Engineer: The target is a DUF6968 domain-containing protein from Massilia sp., possibly just one domain of it: MRTDTPKFIASQSILWLHADGTETMIDARIGEPYQVDTRTWACPAALEGFDGRYPDIFGDGSMQALSLAMRLIATRLGHMLENNAQ

The starting nanobody, numbered sequentially, is: QVQLQESGGGLVQPGGSLRLSCSASGSSVGPYIMGWYRQALGKQRELVANINIDGSTNYIDSVKGRFTISRDNAKNMVYLQMNSLKPEDTAVYFCNALELKRRTGAGFEDYWGQGTQVTVSS

The two are predicted to dock like this:
Amino acid sequence: MRTDTPKFIASQSILWLHADGTETMIDARIGEPYQVDTRTWACPAALEGFDGRYPDIFGDGSMQALSLAMRLIATRLGHMLENNAQ
Amino acid sequence: QVQLQESGGGLVQPGGSLRLSCSASGSSVGPYIMGWYRQALGKQRELVANINIDGSTNYIDSVKGRFTISRDNAKNMVYLQMNSLKPEDTAVYFCNALELKRRTGAGFEDYWGQGTQVTVSS
């Protein structure tokens, strides 16, 4: 089992400027993929300022787990944008 | 395909209570992480609470002790009990269903409801 705090290996701060002049800071974070069992890898992910910390994203290999975690973050950021667009 | 419909919003005085409901159709929400999000006018949508498949919950600090998320998988429902409401809780509240697929196929599924207005005002 992984420790309580994953090793985050990549992050991106995102500043959203709204039409009313307010700002929102979002931190997207990806952790180091790790092996859960013989077939399954997990990738920690978070979108702080929106969804928070996700349950680890499972894949059939370390690259797939990482790719799925990145796709999840991108999709969730897209949902934020769609609902704020006028 | 999952469709979500929120209900239970309305106008309430500070200190009052409301219970939001999210009715799901099309498929069981048992395998989904369910969440309530809110968006005040002119602001970004923010998490309020979520409830994992195993029943564990997470809340943002500003609602801890006042709000309770729960789920009833047999009825395909998710609830948000909101007590001790404050004017800053005024927002449109959205239900969200997110499934992080475990084995076959890559990806996740996520669905949003249309939202229900909560207004806390004297």
């Amino acid at each position: 089992m992984r420790t309580d705090t994953p090793k985050f290996i990549a992050s991106q701060s995102i500043l959203w400027l709204h039409a009313d002049g307010t700002e929102t800071m979002i931190d997207a974070r990806i952790g180091e993929p790790y092996q859960v069992d013989t077939r399954t890898w997990a990738c920690p992910a978070a979108l702080e300022g929106f969804d928070g910390r996700y349950p680890d994203i499972f894949g059939d290999g370390s690259m797939q787990a990482l790719s799925l975690a990145m796709r999840l973050i991108a999709t969730r950021l897209g949902h934020m944008l769609e609902n704020n667009a006028q | 395909q999952v469709q979500l419909q929120e209900s239970g919003g309305g106008l309430v005085q500070p200190g009052g209570s409301l219970r939001l409901s999210c009715s799901a159709s099309g498929s069981s929400v048992g395998p989904y992480i369910m969440g309530w999000y809110r968006q005040a006018l002119g602001k970004q949508r923010e998490l309020v609470a979520n409830i994992n498949i195993d029943g564990s919950t997470n809340y943002i600090d500003s609602v801890k002790g006042r709000f309770t998320i729960s789920r009833d998988n047999a009825k395909n429902m998710v609830y948000l009990q909101m007590n001790s409401l404050k004017p800053e809780d005024t927002a449109v509240y959205f239900c969200n269903a997110l499934e992080l697929k475990r084995r076959t196929g890559a990806g996740f599924e996520d669905y949003w409801g249309q939202g229900t207005q909560v207004t806390v005002s004297s």

Analyst: Every structure and binding outcome here is a prediction, with no affinity measurement behind it.

Engineer: What do I33V and A106L do to the nanobody?

Analyst: Predicted affinity rises, and this mutant becomes the template. In CDR1, Val33 keeps isoleucine's contact with the target's Pro55. In CDR3, Ala106 lay against target Leu68, whereas Leu106 reaches Phe58, Gly59 and Asp60. That broader packing may help, though the binder's Leu100 loses target Leu72 and neither substitution appears alone.

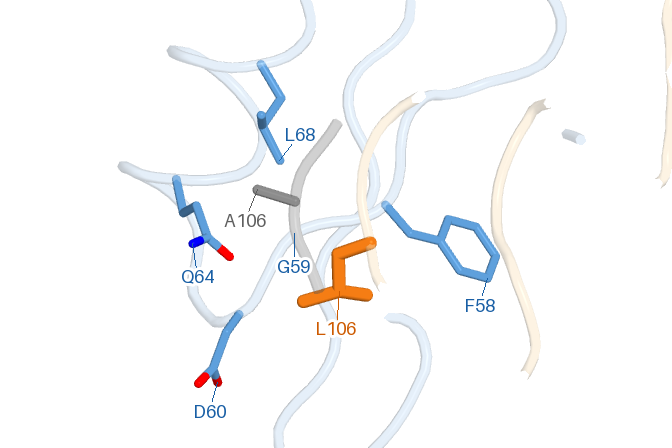
A106L near Phe58, Gly59, Asp60 and Leu68, old binder overlaid on the new pose, with the old side chain gray, the new orange and target residues blue. Throughout, dashed lines are the polar contacts of just the one model drawn; some don't hold up in repeat predictions, and the text doesn't count them.

Engineer: What about V33I, N50D, L98F and R102L?

Analyst: Computed binding drops sharply, leaving no reliable pose. In the template, CDR2's Asn50 hydrogen-bonds to the backbone of target Asp51, so an aspartate there might be repelled. The binder's Leu98 also sits against target Tyr54 and Leu72, and its Arg102 contacts Asp56 and Phe58, so the cause is unclear.

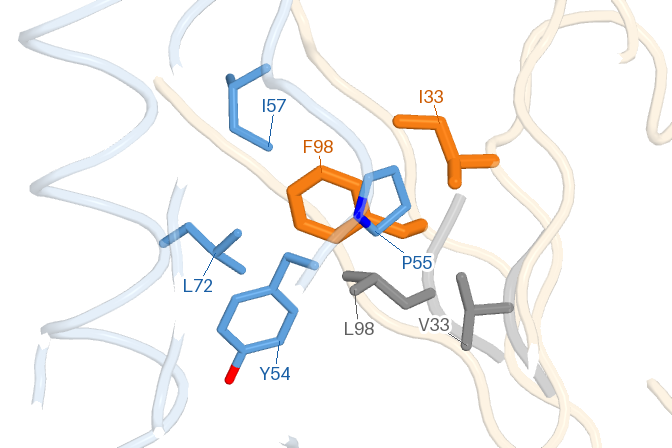
L98F and V33I near target Tyr54, Pro55, Ile57 and Leu72.

Engineer: And L100V with T104S, both in CDR3?

Analyst: This is a better predicted binder and the new template. Leu100 touched only target Pro55, while the shorter valine also meets Ile57. Thr104 had no stable contact, but serine nestles against target Phe58 and Gly59 and hydrogen-bonds to Asp60. The binder's Gly105 gains a backbone hydrogen bond with Phe58, suggesting that the smaller side chains together let the loop settle closer.

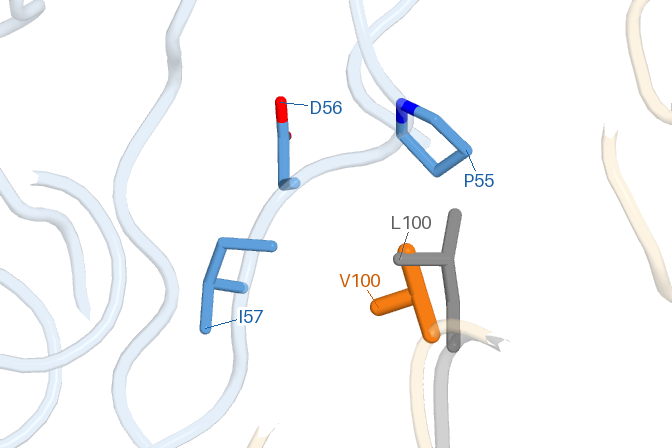
L100V beside target Pro55, Asp56 and Ile57.

Engineer: How do F108V and D110Y fare?

Analyst: They bring a large predicted loss, with no dependable pose. Both CDR3 positions face a target helix: Phe108 covers Arg71, Leu72 and Thr75, while Asp110 forms a salt bridge with Arg76 and a hydrogen bond with His79. Valine offers less surface, and tyrosine lacks the negative charge.

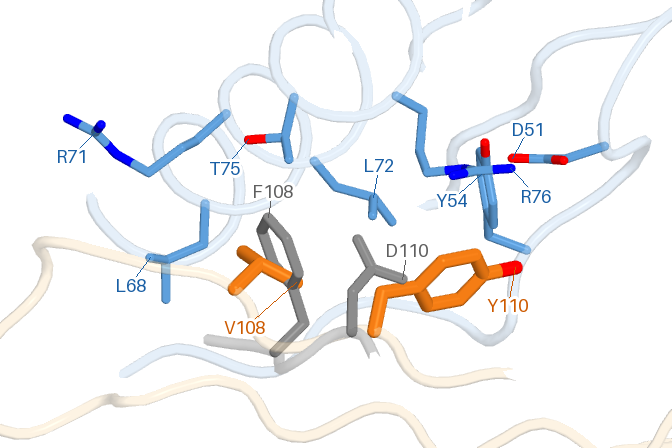
D110Y and F108V near target Arg71, Leu72, Thr75 and Arg76.

Engineer: What happens with L98E and F108Y?

Analyst: Predicted affinity falls steeply, and the placement is uncertain. Glutamate puts a charge where leucine met target Tyr54 and Leu72, probably a costly place to bury one. The added hydroxyl at binder position 108 could also contribute.

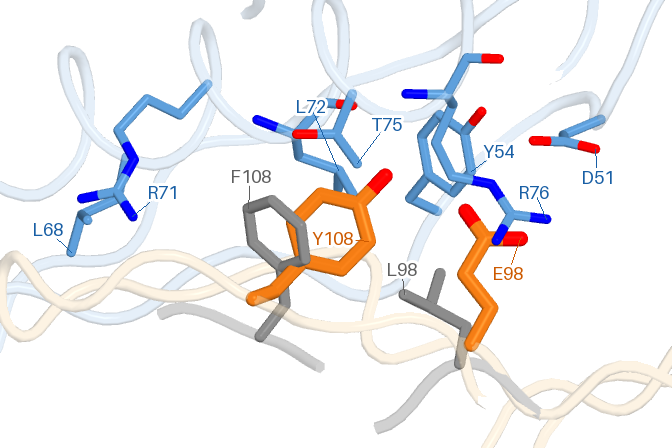
F108Y and L98E, overlaid on the earlier pose, near target Tyr54, Arg71, Leu72 and Thr75.

Engineer: And L98F with F108H?

Analyst: Computed binding is about level, so the template stays. The pose shifts: Phe98 leaves target Tyr54, keeps Leu72 and adds Arg76 and His79, while His108 retains Leu72 and Thr75 but loses Arg71. The binder's Tyr37 gives up target Phe50 and Asp51 as other contacts form. Both rings seem tolerable, at least together.

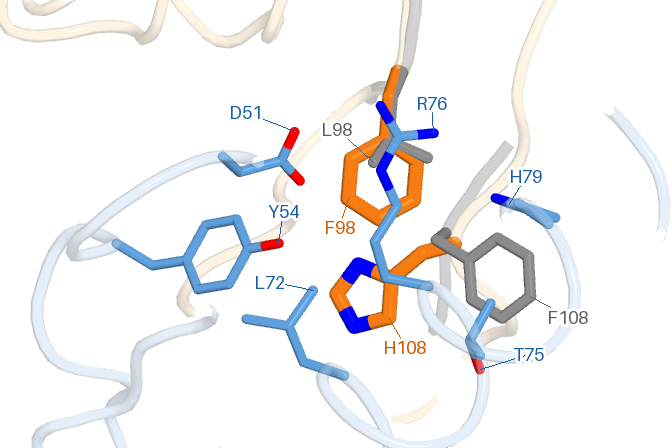
L98F and F108H near target Tyr54, Leu72, Thr75, Arg76 and His79, old binder overlaid on the new pose.

Engineer: What comes of I53L and F108V?

Analyst: The pair is predicted to weaken binding. In CDR2, Ile53 touched target Pro55, and leucine does not hold that contact. Val108 meets the same three helix residues as phenylalanine, but the pose moves, pulling the binder's Val100 off Pro55 and Ile57. Its Tyr32 takes over there, apparently without fully compensating.

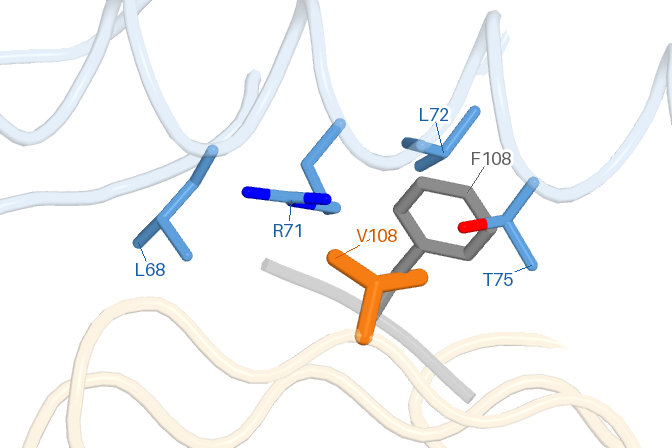
F108V near target Arg71, Leu72 and Thr75, old binder overlaid on the new pose.

Engineer: Take D54T, N58S, G105Q and F108L.

Analyst: That is a much poorer predicted binder, without a credible pose. In CDR2, Asp54 had no lasting contact, but Asn58 bonded to the backbone of target Asp51. Glutamine may crowd the close approach of the binder's Gly105 to target Phe58, and leucine removes the ring at 108. Their effects cannot be separated.

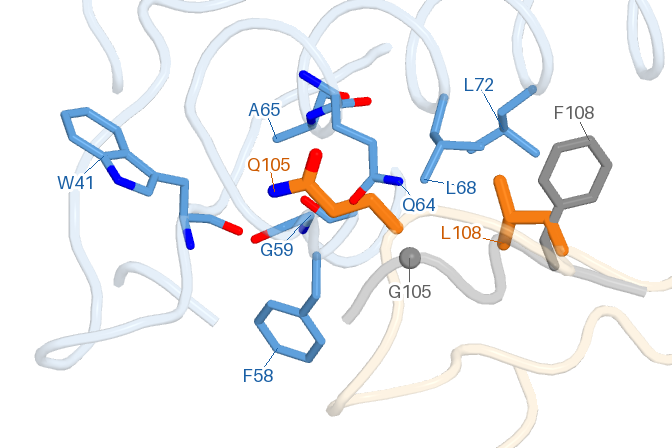
F108L and G105Q, overlaid on the earlier pose, near target Phe58, Gly59, Leu68 and Leu72.

Engineer: How about S104I and F108N?

Analyst: Computed binding goes far down, and no pose is trustworthy. Isoleucine cannot make serine's side-chain hydrogen bond to target Asp60, and small, polar asparagine probably covers target Leu72 poorly.

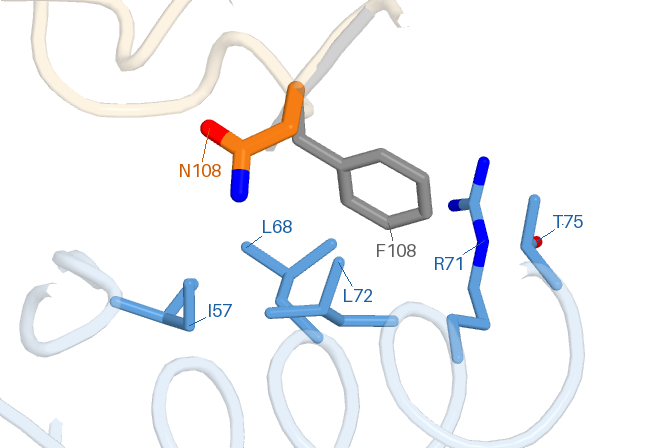
F108N, overlaid on the earlier pose, near target Arg71, Leu72 and Thr75.

Engineer: What do N96A and G105R give?

Analyst: A heavy predicted loss, with the pose unresolved. Alanine removes the hydrogen bond from CDR3's Asn96 to target Arg76. Arginine, like glutamine earlier, may be too bulky where the binder's glycine pairs with target Phe58.

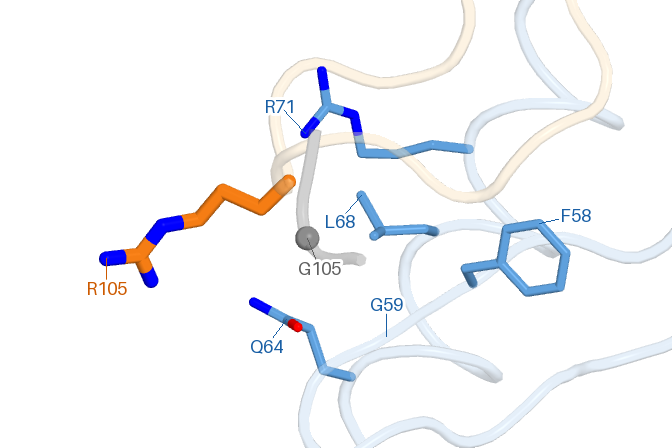
G105R, overlaid on the earlier pose, near target Phe58, Gly59 and Leu68.

Engineer: And V100A with G107E?

Analyst: Predicted affinity plunges, and no convincing pose emerges. Alanine has less surface than valine for target Pro55 and Ile57. The binder's Gly107 only grazed target Leu68, but glutamate could bring charge near that hydrophobic residue or restrict the loop.

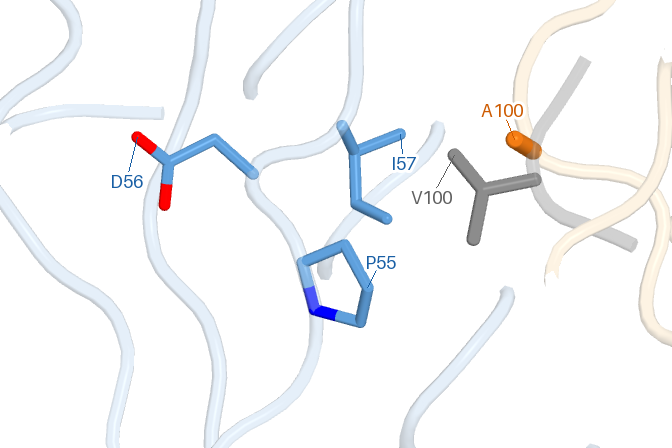
V100A beside target Pro55, Asp56 and Ile57.

Engineer: What about K101F and D110Q?

Analyst: They are predicted to weaken binding greatly, leaving the pose in doubt. Lys101 hardly reached target Phe58, so the likelier cause is that neutral glutamine cannot keep the salt bridge to target Arg76.

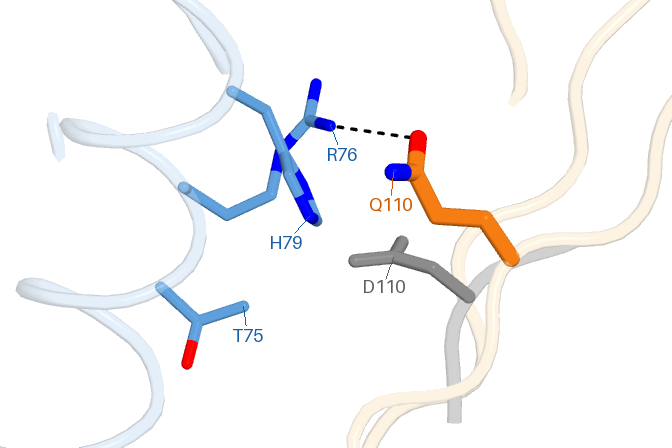
D110Q near target Thr75, Arg76 and His79.

Engineer: Now V33L, D54Y, K101S and R102E?

Analyst: A large predicted gain makes this the template. Position 33 switches from target Pro55 to Asp51, while the binder's Tyr32 settles on Pro55 and bonds to the backbone of Arg53. Its Tyr37 gains target His79 but loses a bond to Asp51. The binder's new Tyr54 has no stable contact, and Ser101 and Glu102 merely brush target Phe58, like their predecessors. Less positive charge might suit the nearby target Asp56 and Asp60, but the contacts leave the size of the gain unexplained.

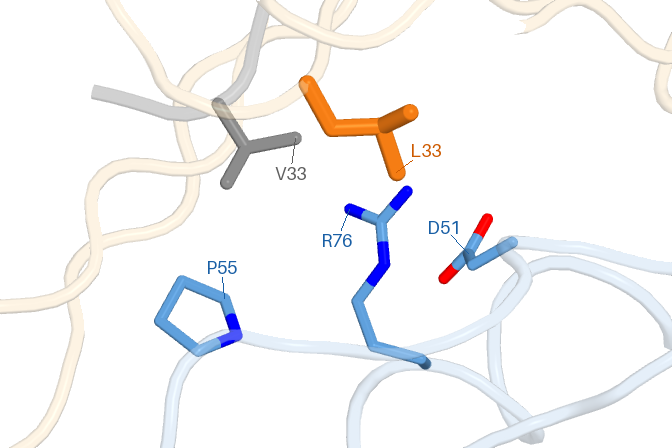
V33L near target Asp51, Pro55 and Arg76.

Engineer: What follows from V100M and E102K?

Analyst: Computed binding falls a long way, with no reliable placement. Methionine may be too long for valine's spot on target Pro55, and lysine restores positive charge to the loop. Either could matter.

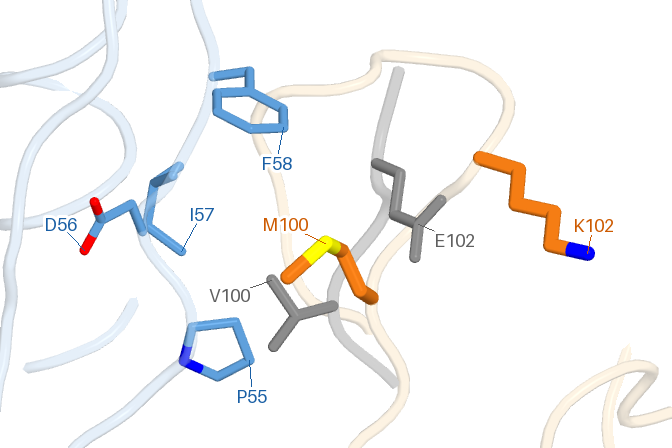
V100M and E102K, overlaid on the earlier pose, near target Pro55, Asp56, Ile57 and Phe58.

Engineer: And G30P, V100R, S101T and R103G?

Analyst: This is a far poorer predicted binder, in a shifted pose. Arg100 trades valine's packing on target Pro55 for a hydrogen bond to Phe58's backbone. Binder positions 101 and 103 lose their faint touch on Phe58, and 30 still has no stable contact. The binder's Tyr32 also loses its bond to target Arg53. Arginine may be displacing the loop, though it is not isolated.

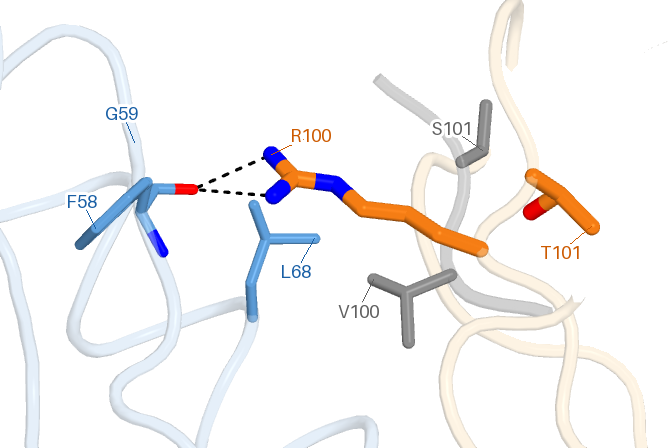
V100R and S101T near target Phe58, Gly59 and Leu68, old binder overlaid on the new pose.

Engineer: How do Y32K, V100L, E102K and D110H do?

Analyst: Predicted affinity drops severely, and the pose is undetermined. The mutant removes the binder's ring on target Pro55 and its salt bridge to Arg76, and restores positive charge at 102. Leucine at 100 was accommodated in the starting design, so it seems a weaker suspect.

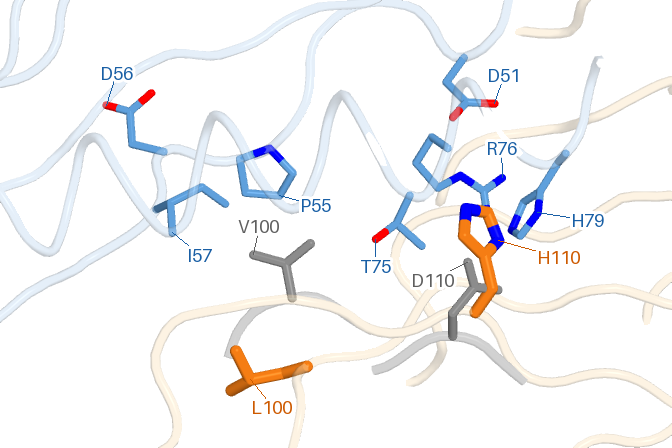
D110H and V100L, overlaid on the earlier pose, near target Pro55, Ile57, Arg76 and His79.

Engineer: What about N50S and S101T?

Analyst: Predicted binding is essentially unchanged, and the template stays. Serine loses Asn50's hydrogen bonds to target Phe50 and Asp51, while Thr101 still just skims target Phe58. The binder's Leu106 and Gly107 gain contacts around Phe58 as its Ser104 loses some, which may balance out.

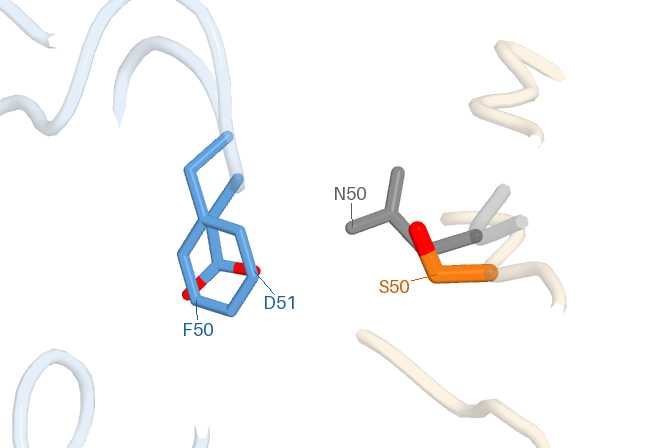
N50S beside target Phe50 and Asp51.

Engineer: Which design is best overall?

Analyst: The template reached with V33L, D54Y, K101S and R102E, which also carries A106L, L100V and T104S. It is a far better predicted binder than the start, with a confidently modelled interface: QVQLQESGGGLVQPGGSLRLSCSASGSSVGPYLMGWYRQALGKQRELVANINIYGSTNYIDSVKGRFTISRDNAKNMVYLQMNSLKPEDTAVYFCNALEVSERSGLGFEDYWGQGTQVTVSS

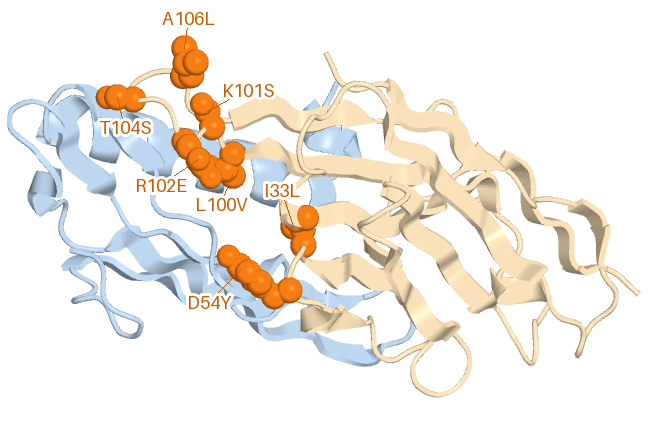
The final complex, target pale blue and binder pale orange, with side chains that differ from the start as orange spheres.

Engineer: So what does this target want?

Analyst: Against the target's helix, the predictions favor hydrophobic Leu98 and Phe108 around Leu72, with Asn96 and negatively charged Asp110 engaging Arg76. Along the target's stretch from Pro55 to Asp60, they favor aromatic Tyr32, compact Val100, a small hydrogen-bonding Ser104 and Gly105 for a close backbone approach. The framework's Tyr37, Leu47 and Trp112 cover target Phe50 and His79, while the binder's Asn50 appears replaceable by serine.

They argue against neutralizing binder position 110, adding charge at 98, enlarging 105, or putting very small or long side chains at 100. Glutamate also looks preferable to lysine at 102. Every mutant combines substitutions, so each preference remains an inference.